# Binder variants for an Oscillibacter pleckstrin homology domain protein

The binder covers a surface of β-strands and adjoining loops on a bacterial pleckstrin homology domain-containing protein from Oscillibacter. Valine, leucine and methionine make much of this surface hydrophobic, while lysine and arginine add positive charge.

Target sequence: MKFCPLKTAAGEPAALAAEYRTARKTDVFRLGERHLFFRKRMTAYYVSYGEIDRFFRRVLMVPVRVSCCGGEMAVEHIVLCSGGEELAVVLLADPRTASSVMEALKERAPHAECVKPPDRDGGENG

The starting design is a four-helix minibinder of 88 residues: GAEERRLRRLYMRLAKKVVEAADAVAAKYGPPDDDAAKVLKKVLREILAAVPRDSAAEQKEALDIMIRLVGEVLSPGEFSEFMRLAGQ

Structure prediction before any mutation:
Amino acid sequence: MKFCPLKTAAGEPAALAAEYRTARKTDVFRLGERHLFFRKRMTAYYVSYGEIDRFFRRVLMVPVRVSCCGGEMAVEHIVLCSGGEELAVVLLADPRTASSVMEALKERAPHAECVKPPDRDGGENG
Amino acid sequence: GAEERRLRRLYMRLAKKVVEAADAVAAKYGPPDDDAAKVLKKVLREILAAVPRDSAAEQKEALDIMIRLVGEVLSPGEFSEFMRLAGQ
């Protein structure tokens, strides 16, 4: 398995692999002692908790006909940010885990903002 | 009307092609234990199964979301192949 940094490369590949092996899995994430991991294709992407300065839920509401949710289905992502840049947008396997994933990230990255950034996509539209 | 029915048929056909193309590209280039591809496959199928059959506008909205999700999981090269397959 190949490891790819979202930001800063780890200095010791063997230590990184050992950390990954013992990390607790929550939805698609693996929570290491020092790094957050997730797999995409043939790669395990990682970032140190110290490099994450913001993370938040991004919800896409999909119209559906007949559901217990009254005609909409939520598709949940976790967005990981550093320096005002989105490092990753990670699709969750189960939207019902979104709250527990957020809590786990708050515990491991307490310095990070855990709300959406101020409205930047609402720029002037004349 | 006739235009509404035409668009509904088109969007549903495209949505099915999106699921098929995404599965094909993910299977061809991905490892067996690729969590992101498994999640994408599950989510796309849930959307297709539940998309409203009586609204072209909602079908288009769902289709746009499906394509966006594919682009978030596939690499740029894989996404180009996917777009070619889905657009056939």

All structures and binding outcomes here are computer predictions, not measurements. Each candidate makes one or more swaps in the incumbent, the best design so far, and is compared with it.

## Val43→Ile

What does isoleucine do at binder position 43, in helix 2?

Val43→Ile is predicted to strengthen binding greatly. Valine rests against target Val75, and isoleucine keeps that contact while also reaching target Met73. Its extra carbon probably fills hydrophobic space between the chains. This candidate becomes the incumbent.

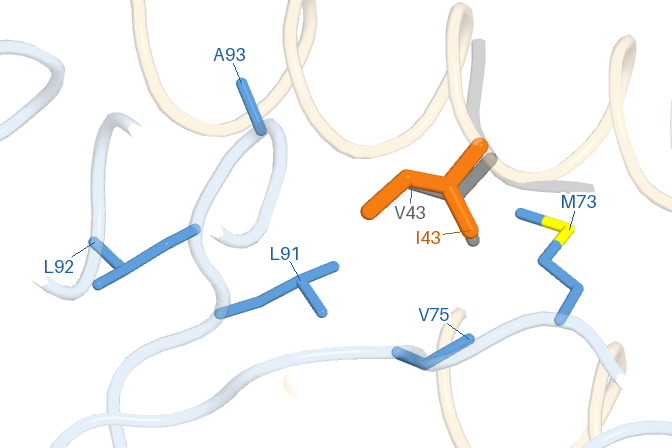
Val43→Ile, with the old side chain gray, the new one orange, and target residues including Met73 and Val75 blue. In every panel, a dashed line is a polar contact in that particular model; only those that persist from model to model count as bonds in the text.

## Glu72→Tyr

How does the binder fare with tyrosine replacing Glu72 in helix 3?

With Glu72→Tyr, it is predicted to bind much more weakly. The ring touches target His77 and Val89, and the backbone hydrogen bond to target Lys40 survives, but glutamate's hydrogen bond to His77 disappears. Added packing apparently cannot replace that polar partnership.

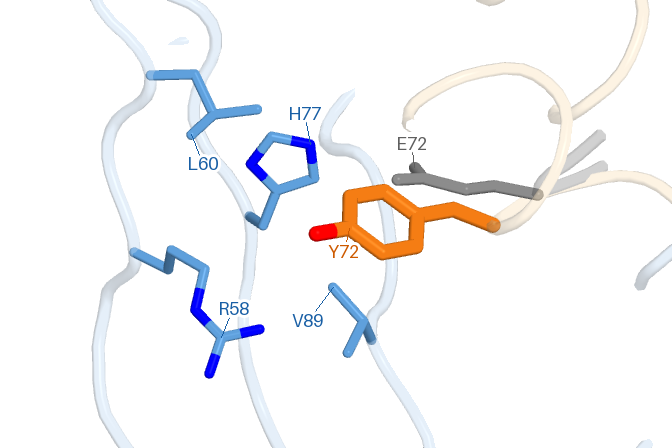
Glu72→Tyr beside target His77 and Val89.

## Asp33→Asn/Leu69→Thr/Glu72→Tyr

What if Asp33→Asn and Leu69→Thr accompany Glu72→Tyr?

The candidate comes out far behind in the prediction. In the incumbent, loop residue Asp33 makes a backbone hydrogen bond to target Arg39, while Leu69 and Glu72 in helix 3 meet target Val75 and His77. The variant cannot be placed reliably, so its contacts are unknown, though the tyrosine is already costly alone.

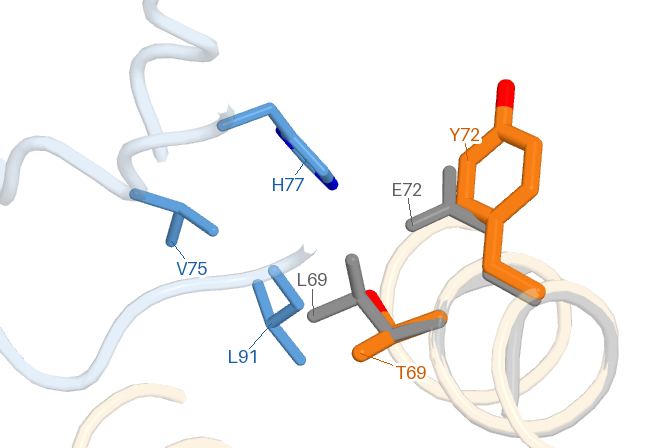
Glu72→Tyr and Leu69→Thr laid onto the incumbent's pose, near target Val75 and His77.

## Ala26→Ser/Ile43→Met/Ala50→Gly

What follows from Ala26→Ser in helix 1 with Ile43→Met/Ala50→Gly in helix 2?

Together they are predicted to impair binding. Serine preserves the backbone hydrogen bond to target Arg41, and methionine adds target Leu91 to isoleucine's contacts. Glycine keeps the backbone bond to target Arg65 but loses alanine's packing against target Val64. That loss and glycine's flexibility may contribute, although no swap is isolated.

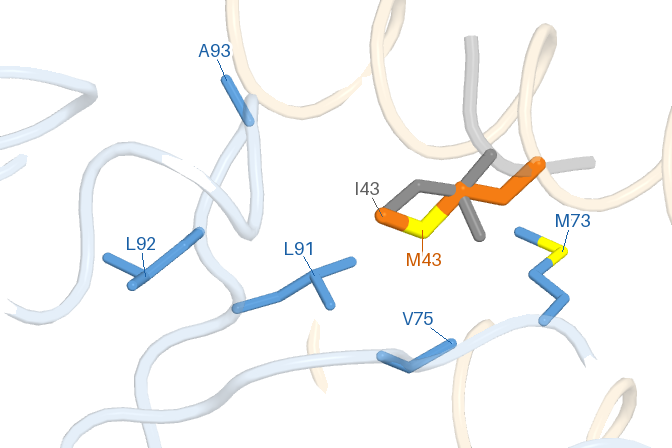
Ile43→Met among target Met73, Val75 and Leu91.

## Glu46→Pro/Ala50→Val/Glu78→Asp

How do Glu46→Pro/Ala50→Val in helix 2 combine with Glu78→Asp in helix 4?

Binding is predicted to weaken sharply. Proline still touches target Met73, and aspartate retains the salt bridge to target Arg41. Valine touches more of the target than alanine but loses the backbone hydrogen bond to target Arg65, and the binder shifts. Proline and β-branched valine may both strain helix 2.

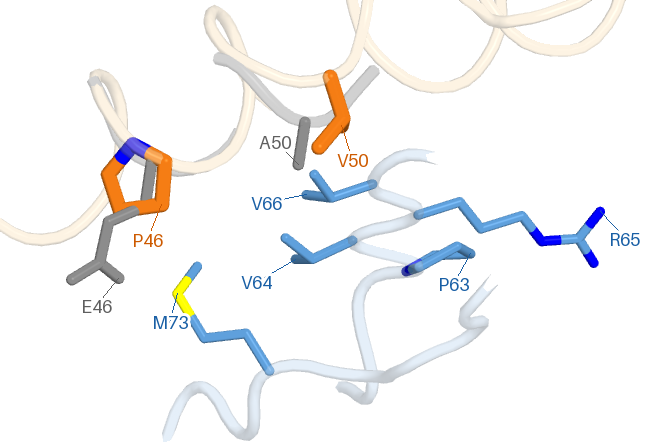
Ala50→Val and Glu46→Pro near target Val64, Arg65 and Met73, with the old binder laid onto the new pose.

## Lys42→Gln/Glu58→Phe

What happens when Lys42→Gln/Glu58→Phe replaces charged residues in helices 2 and 3?

The pair is predicted to impair binding severely. Lysine hydrogen-bonds to the backbone of target Ala93, which glutamine only grazes. Phenylalanine keeps glutamate's contact with target Pro63 but cannot form its salt bridge to target Arg65. Either polar loss could matter.

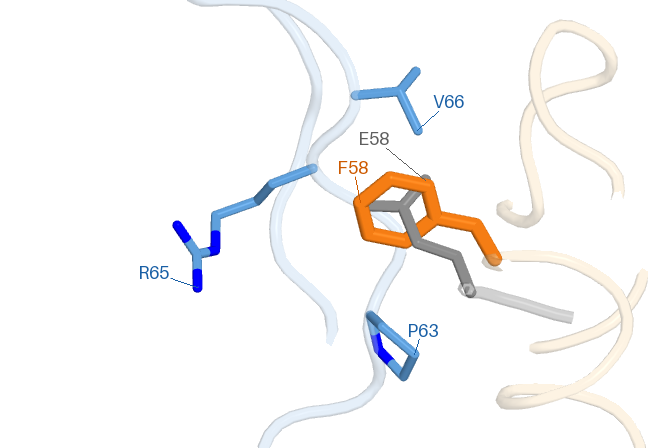
Glu58→Phe beside target Pro63 and Arg65.

## Ala36→Gln/Val39→Ala/Ile43→Val

Where does Ala36→Gln/Val39→Ala/Ile43→Val, all in helix 2, leave the binder?

It comes out ahead in the prediction. Glutamine keeps alanine's contact with target Lys40, hydrogen-bonds to the backbone of target Leu91, and pairs its own backbone with that of target Arg39. Binder Ala39 gives up target Leu92, and binder Val43 trades target Met73 for Leu91. Since valine alone is predicted to trail isoleucine, the other swaps probably compensate, perhaps through the new hydrogen bonds. All three carry forward.

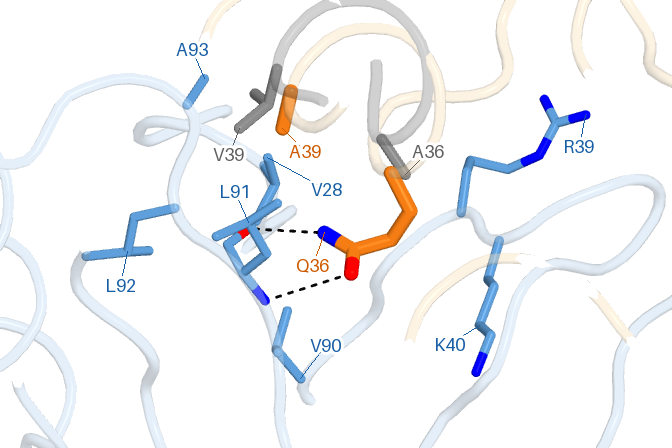
Val39→Ala and Ala36→Gln with target Arg39, Lys40, Leu91 and Ala93.

## Asp35→Lys/Leu40→Pro/Ala50→Leu

What is the effect of Asp35→Lys/Leu40→Pro/Ala50→Leu along the same helix?

This candidate is predicted to bind far more weakly. No dependable bound arrangement emerges, so only the old contacts offer clues. Binder Asp35 forms salt bridges with target Lys25 and Arg30, which lysine would probably repel. Proline may disrupt the helix near target Leu91, and leucine may crowd target Val64.

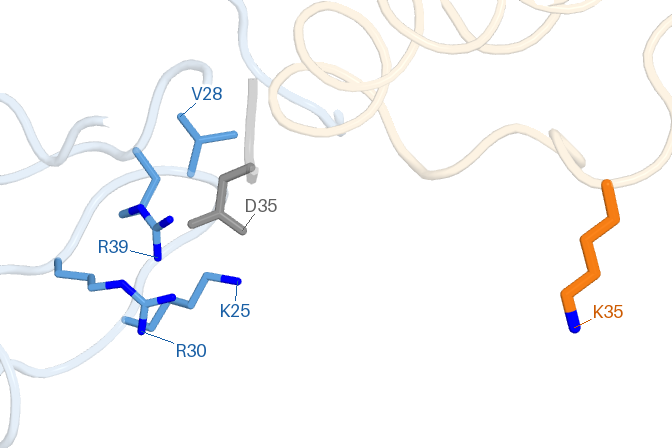
Asp35→Lys laid onto the incumbent's pose, near target Lys25 and Arg30.

## Glu58→Asn/Leu69→Phe

How does Glu58→Asn/Leu69→Phe in helix 3 compare with the incumbent?

These swaps are predicted to weaken binding. Asparagine still meets target Pro63, and phenylalanine extends leucine's contact with target Val75 to Leu60 and His77. Meanwhile, binder Arg68 loses target Leu60, and binder Lys42 loses its hydrogen bond to target Ala93. The ring may gain contacts at its neighbours' expense.

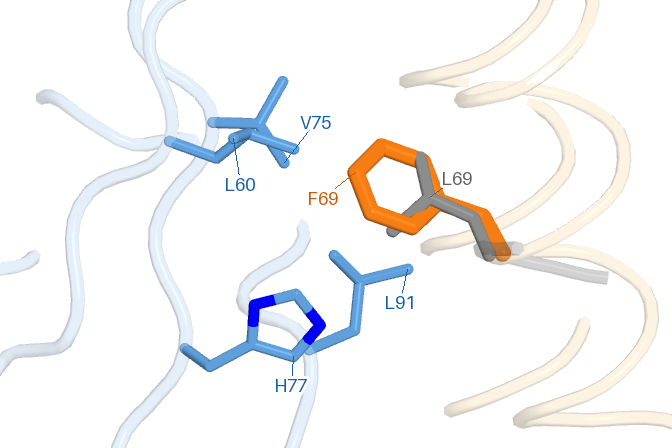
Leu69→Phe among target Leu60, Val75 and His77.

## Pro31→Trp/Asp34→Tyr/Val43→Phe

What do the aromatic swaps Pro31→Trp/Asp34→Tyr/Val43→Phe do in the first loop and helix 2?

They leave the candidate far behind in the prediction. Proline lies against target Arg41 and Met42, whereas tryptophan finds no lasting partner. Tyrosine touches Arg41 without aspartate's salt bridge or hydrogen bond. Phenylalanine leaves target Val75 and reaches Met73 and Pro95. The loop's lost polar bonds are one plausible cause.

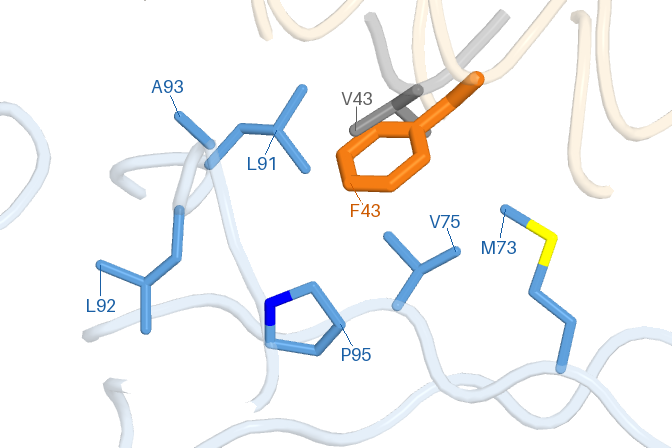
Val43→Phe with target Met73, Val75, Leu91 and Pro95.

## Glu46→Asp/Val51→Leu

What comes of Glu46→Asp/Val51→Leu, in helix 2 and the following loop?

The candidate is predicted to bind more tightly. Aspartate settles against target Met73, which glutamate only brushes in the incumbent. Leucine exchanges valine's faint contact with target Pro63 for a faint one with Arg65. Other contacts are lost, so the structure does not clearly explain the gain. Both swaps join the incumbent.

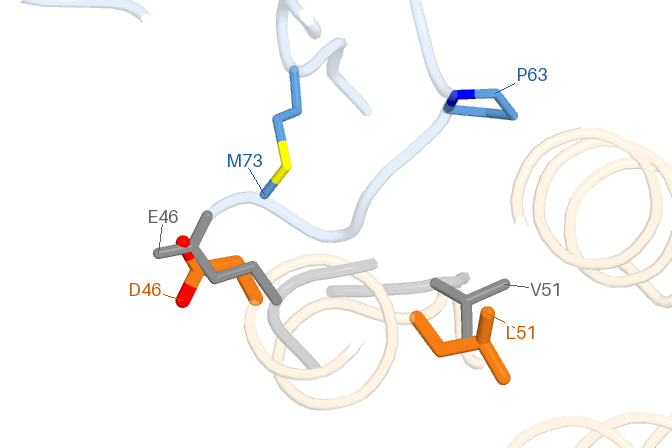
Glu46→Asp/Val51→Leu with target Pro63 and Met73.

## Ala26→Tyr

How does tyrosine compare with the binder's Ala26 in helix 1?

Ala26→Tyr is predicted to impair binding greatly. Alanine's backbone hydrogen bond to target Arg41 gives way to a glancing contact, and binder Asp34 loses its salt bridge to the same arginine. Serine preserves the backbone bond, which suggests that tyrosine's bulk is the difficulty.

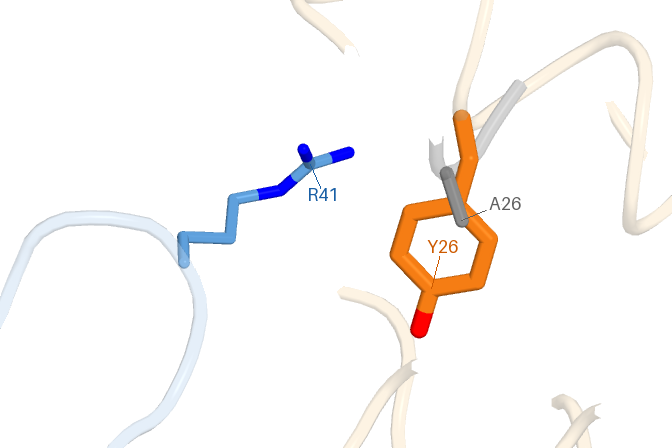
Ala26→Tyr beside target Arg41.

## Gly30→Phe/Asp33→Gln

What results from Gly30→Phe/Asp33→Gln in the first loop?

Much weaker binding is predicted. Phenylalanine leans on target Arg41, which glycine hardly reaches, but glutamine forfeits aspartate's salt bridge to target Arg39. Binder Ala26 and Asp34 also lose their bonds to Arg41. The new packing seems a poor exchange for this polar network.

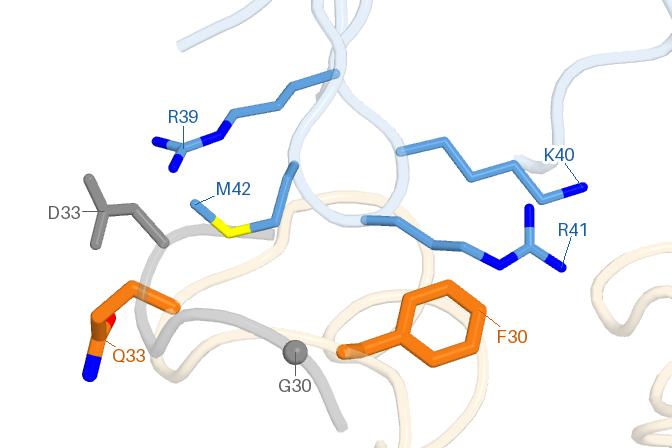
Gly30→Phe/Asp33→Gln with target Arg39 and Arg41.

## Leu40→Lys

What if lysine replaces the binder's Leu40 in helix 2?

Leu40→Lys comes out far behind in the prediction. Leucine sits against target Leu91, while lysine scarcely meets it, and bonds to target Lys40 and Arg41 are lost elsewhere. A charge probably suits this hydrophobic spot poorly and may unsettle the surrounding fold.

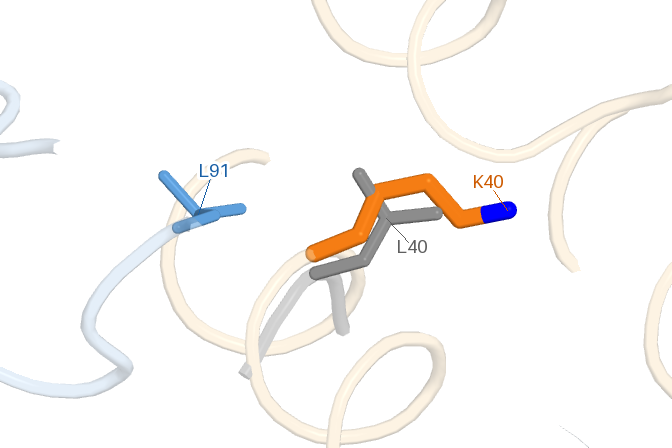
Leu40→Lys beside target Leu91.

## Gly30→Phe/Gln36→Thr/Asp46→Arg

How does the loop swap Gly30→Phe fare alongside Gln36→Thr/Asp46→Arg in helix 2?

The combination is predicted to weaken binding. Threonine hydrogen-bonds to the backbone of target Arg39 but lacks glutamine's bond to target Leu91. Arginine keeps target Met73 and adds a bond to the backbone of Ala93. Phenylalanine again meets target Arg41 as binder Ala26 and Asp34 lose their bonds to it, a recurrence that casts suspicion on the ring without isolating it.

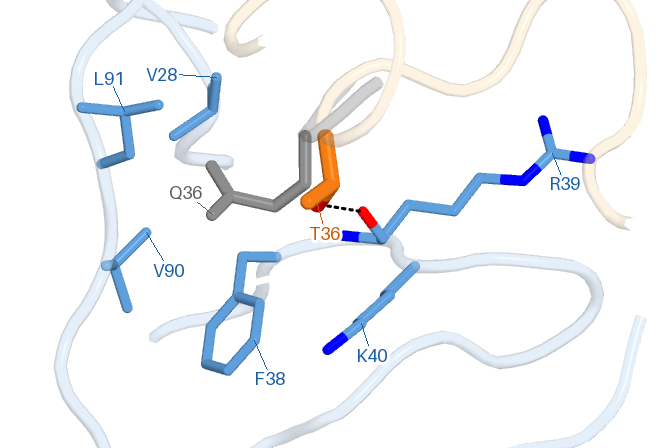
Gln36→Thr with target Arg39, Lys40 and Leu91.

## Ala39→Val/Asp46→Arg/Ala62→Val

What do the larger side chains of Ala39→Val/Asp46→Arg/Ala62→Val do in helices 2 and 3?

The candidate comes out behind in the prediction. Binder Val39 regains target Leu92, arginine maintains contact with target Met73, and binder Val62 fits more closely against target Val62 and Pro63. However, binder Glu58 and Arg68 lose target Pro63 and Leu60, respectively. These mixed changes identify no clear cause.

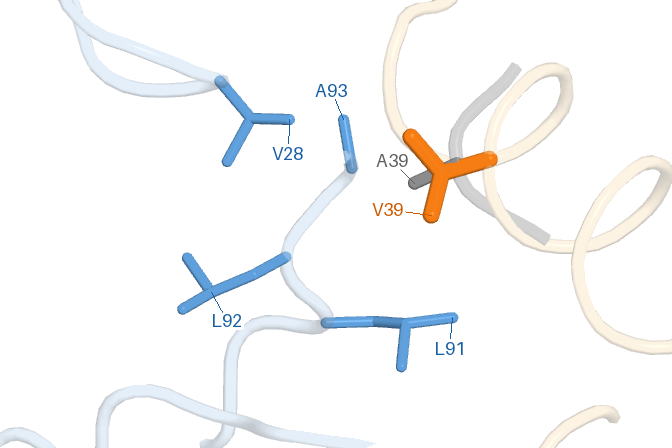
Ala39→Val near target Leu91, Leu92 and Ala93.

## Asp46→Glu/Ile47→Glu/Leu74→Ile

Where does Asp46→Glu/Ile47→Glu in helix 2, with Leu74→Ile in the last loop, place the binder?

It is predicted to bind far more weakly. Binder Glu46 nearly loses target Met73, and Ile74 lacks leucine's light touch on target Arg41. Binder Glu47 still meets target Val62, but puts a charge where isoleucine offers hydrocarbon. Shielding that charge from water is probably costly.

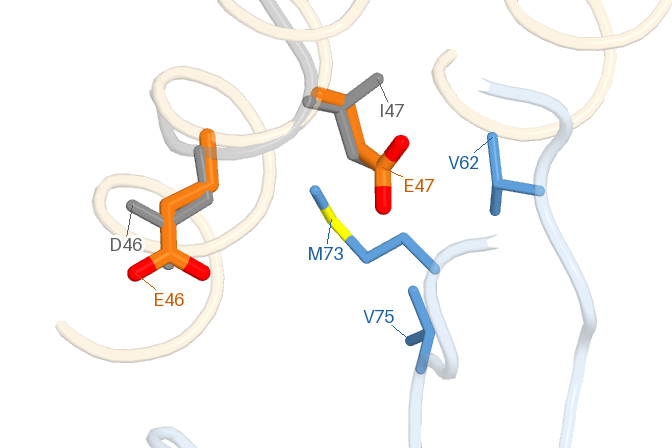
Ile47→Glu and Asp46→Glu with target Val62 and Met73.

## Gly30→Pro

What does proline do in place of the binder's Gly30 in the first loop?

Gly30→Pro is predicted to impair binding. Glycine's fleeting contact with target Arg41 disappears, while binder Lys42 regains its hydrogen bond to target Ala93. These contacts explain little, but the loop may need a backbone shape that glycine adopts more readily.

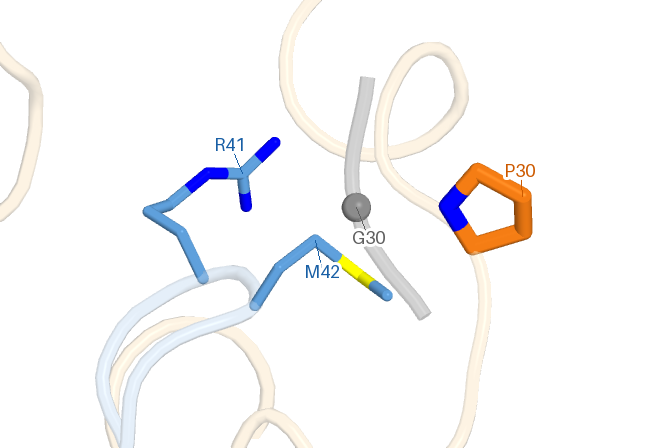
Gly30→Pro near target Arg41 and Met42.

## The resulting design and the target's preferences

The best design overall is the incumbent established by Glu46→Asp/Val51→Leu. It also carries Ala36→Gln/Val39→Ala, has valine again at position 43, and is predicted to bind far more tightly than the start, with a confidently modelled interface.

Final sequence: GAEERRLRRLYMRLAKKVVEAADAVAAKYGPPDDDQAKALKKVLRDILAALPRDSAAEQKEALDIMIRLVGEVLSPGEFSEFMRLAGQ

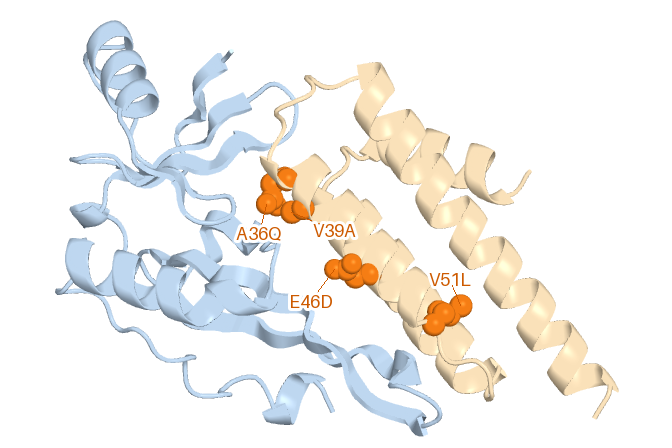
The final complex, with the target pale blue, the binder pale orange, and side chains that differ from the start as orange spheres.

Over the target's hydrophobic strands, the predictions favor moderately sized aliphatic side chains: binder Leu40 against target Leu91, Ile47 and Ile65 against target Val62, and Leu69 and position 43 against target Val75. Isoleucine beats valine at 43 in the direct comparison, although it is untested in the final design.

Around the target's basic residues, they favor acids: binder Asp33 for target Arg39, Asp34 and Glu78 for target Arg41, and Asp35 for target Lys25. Hydrogen bonds also appear valuable, from binder Glu72 to target His77 and from binder Gln36 and Ala50 to the target's backbone. Small residues suit binder positions 26 and 30. Support for Gln36, Ala39, Asp46 and Leu51 in the binder comes only from combined swaps.

The predictions argue against charges at hydrophobic positions such as binder 40 and 47, proline in helix 2 or at position 30, and aromatic rings that add packing at the expense of hydrogen bonds or salt bridges, especially around target Arg41 and His77.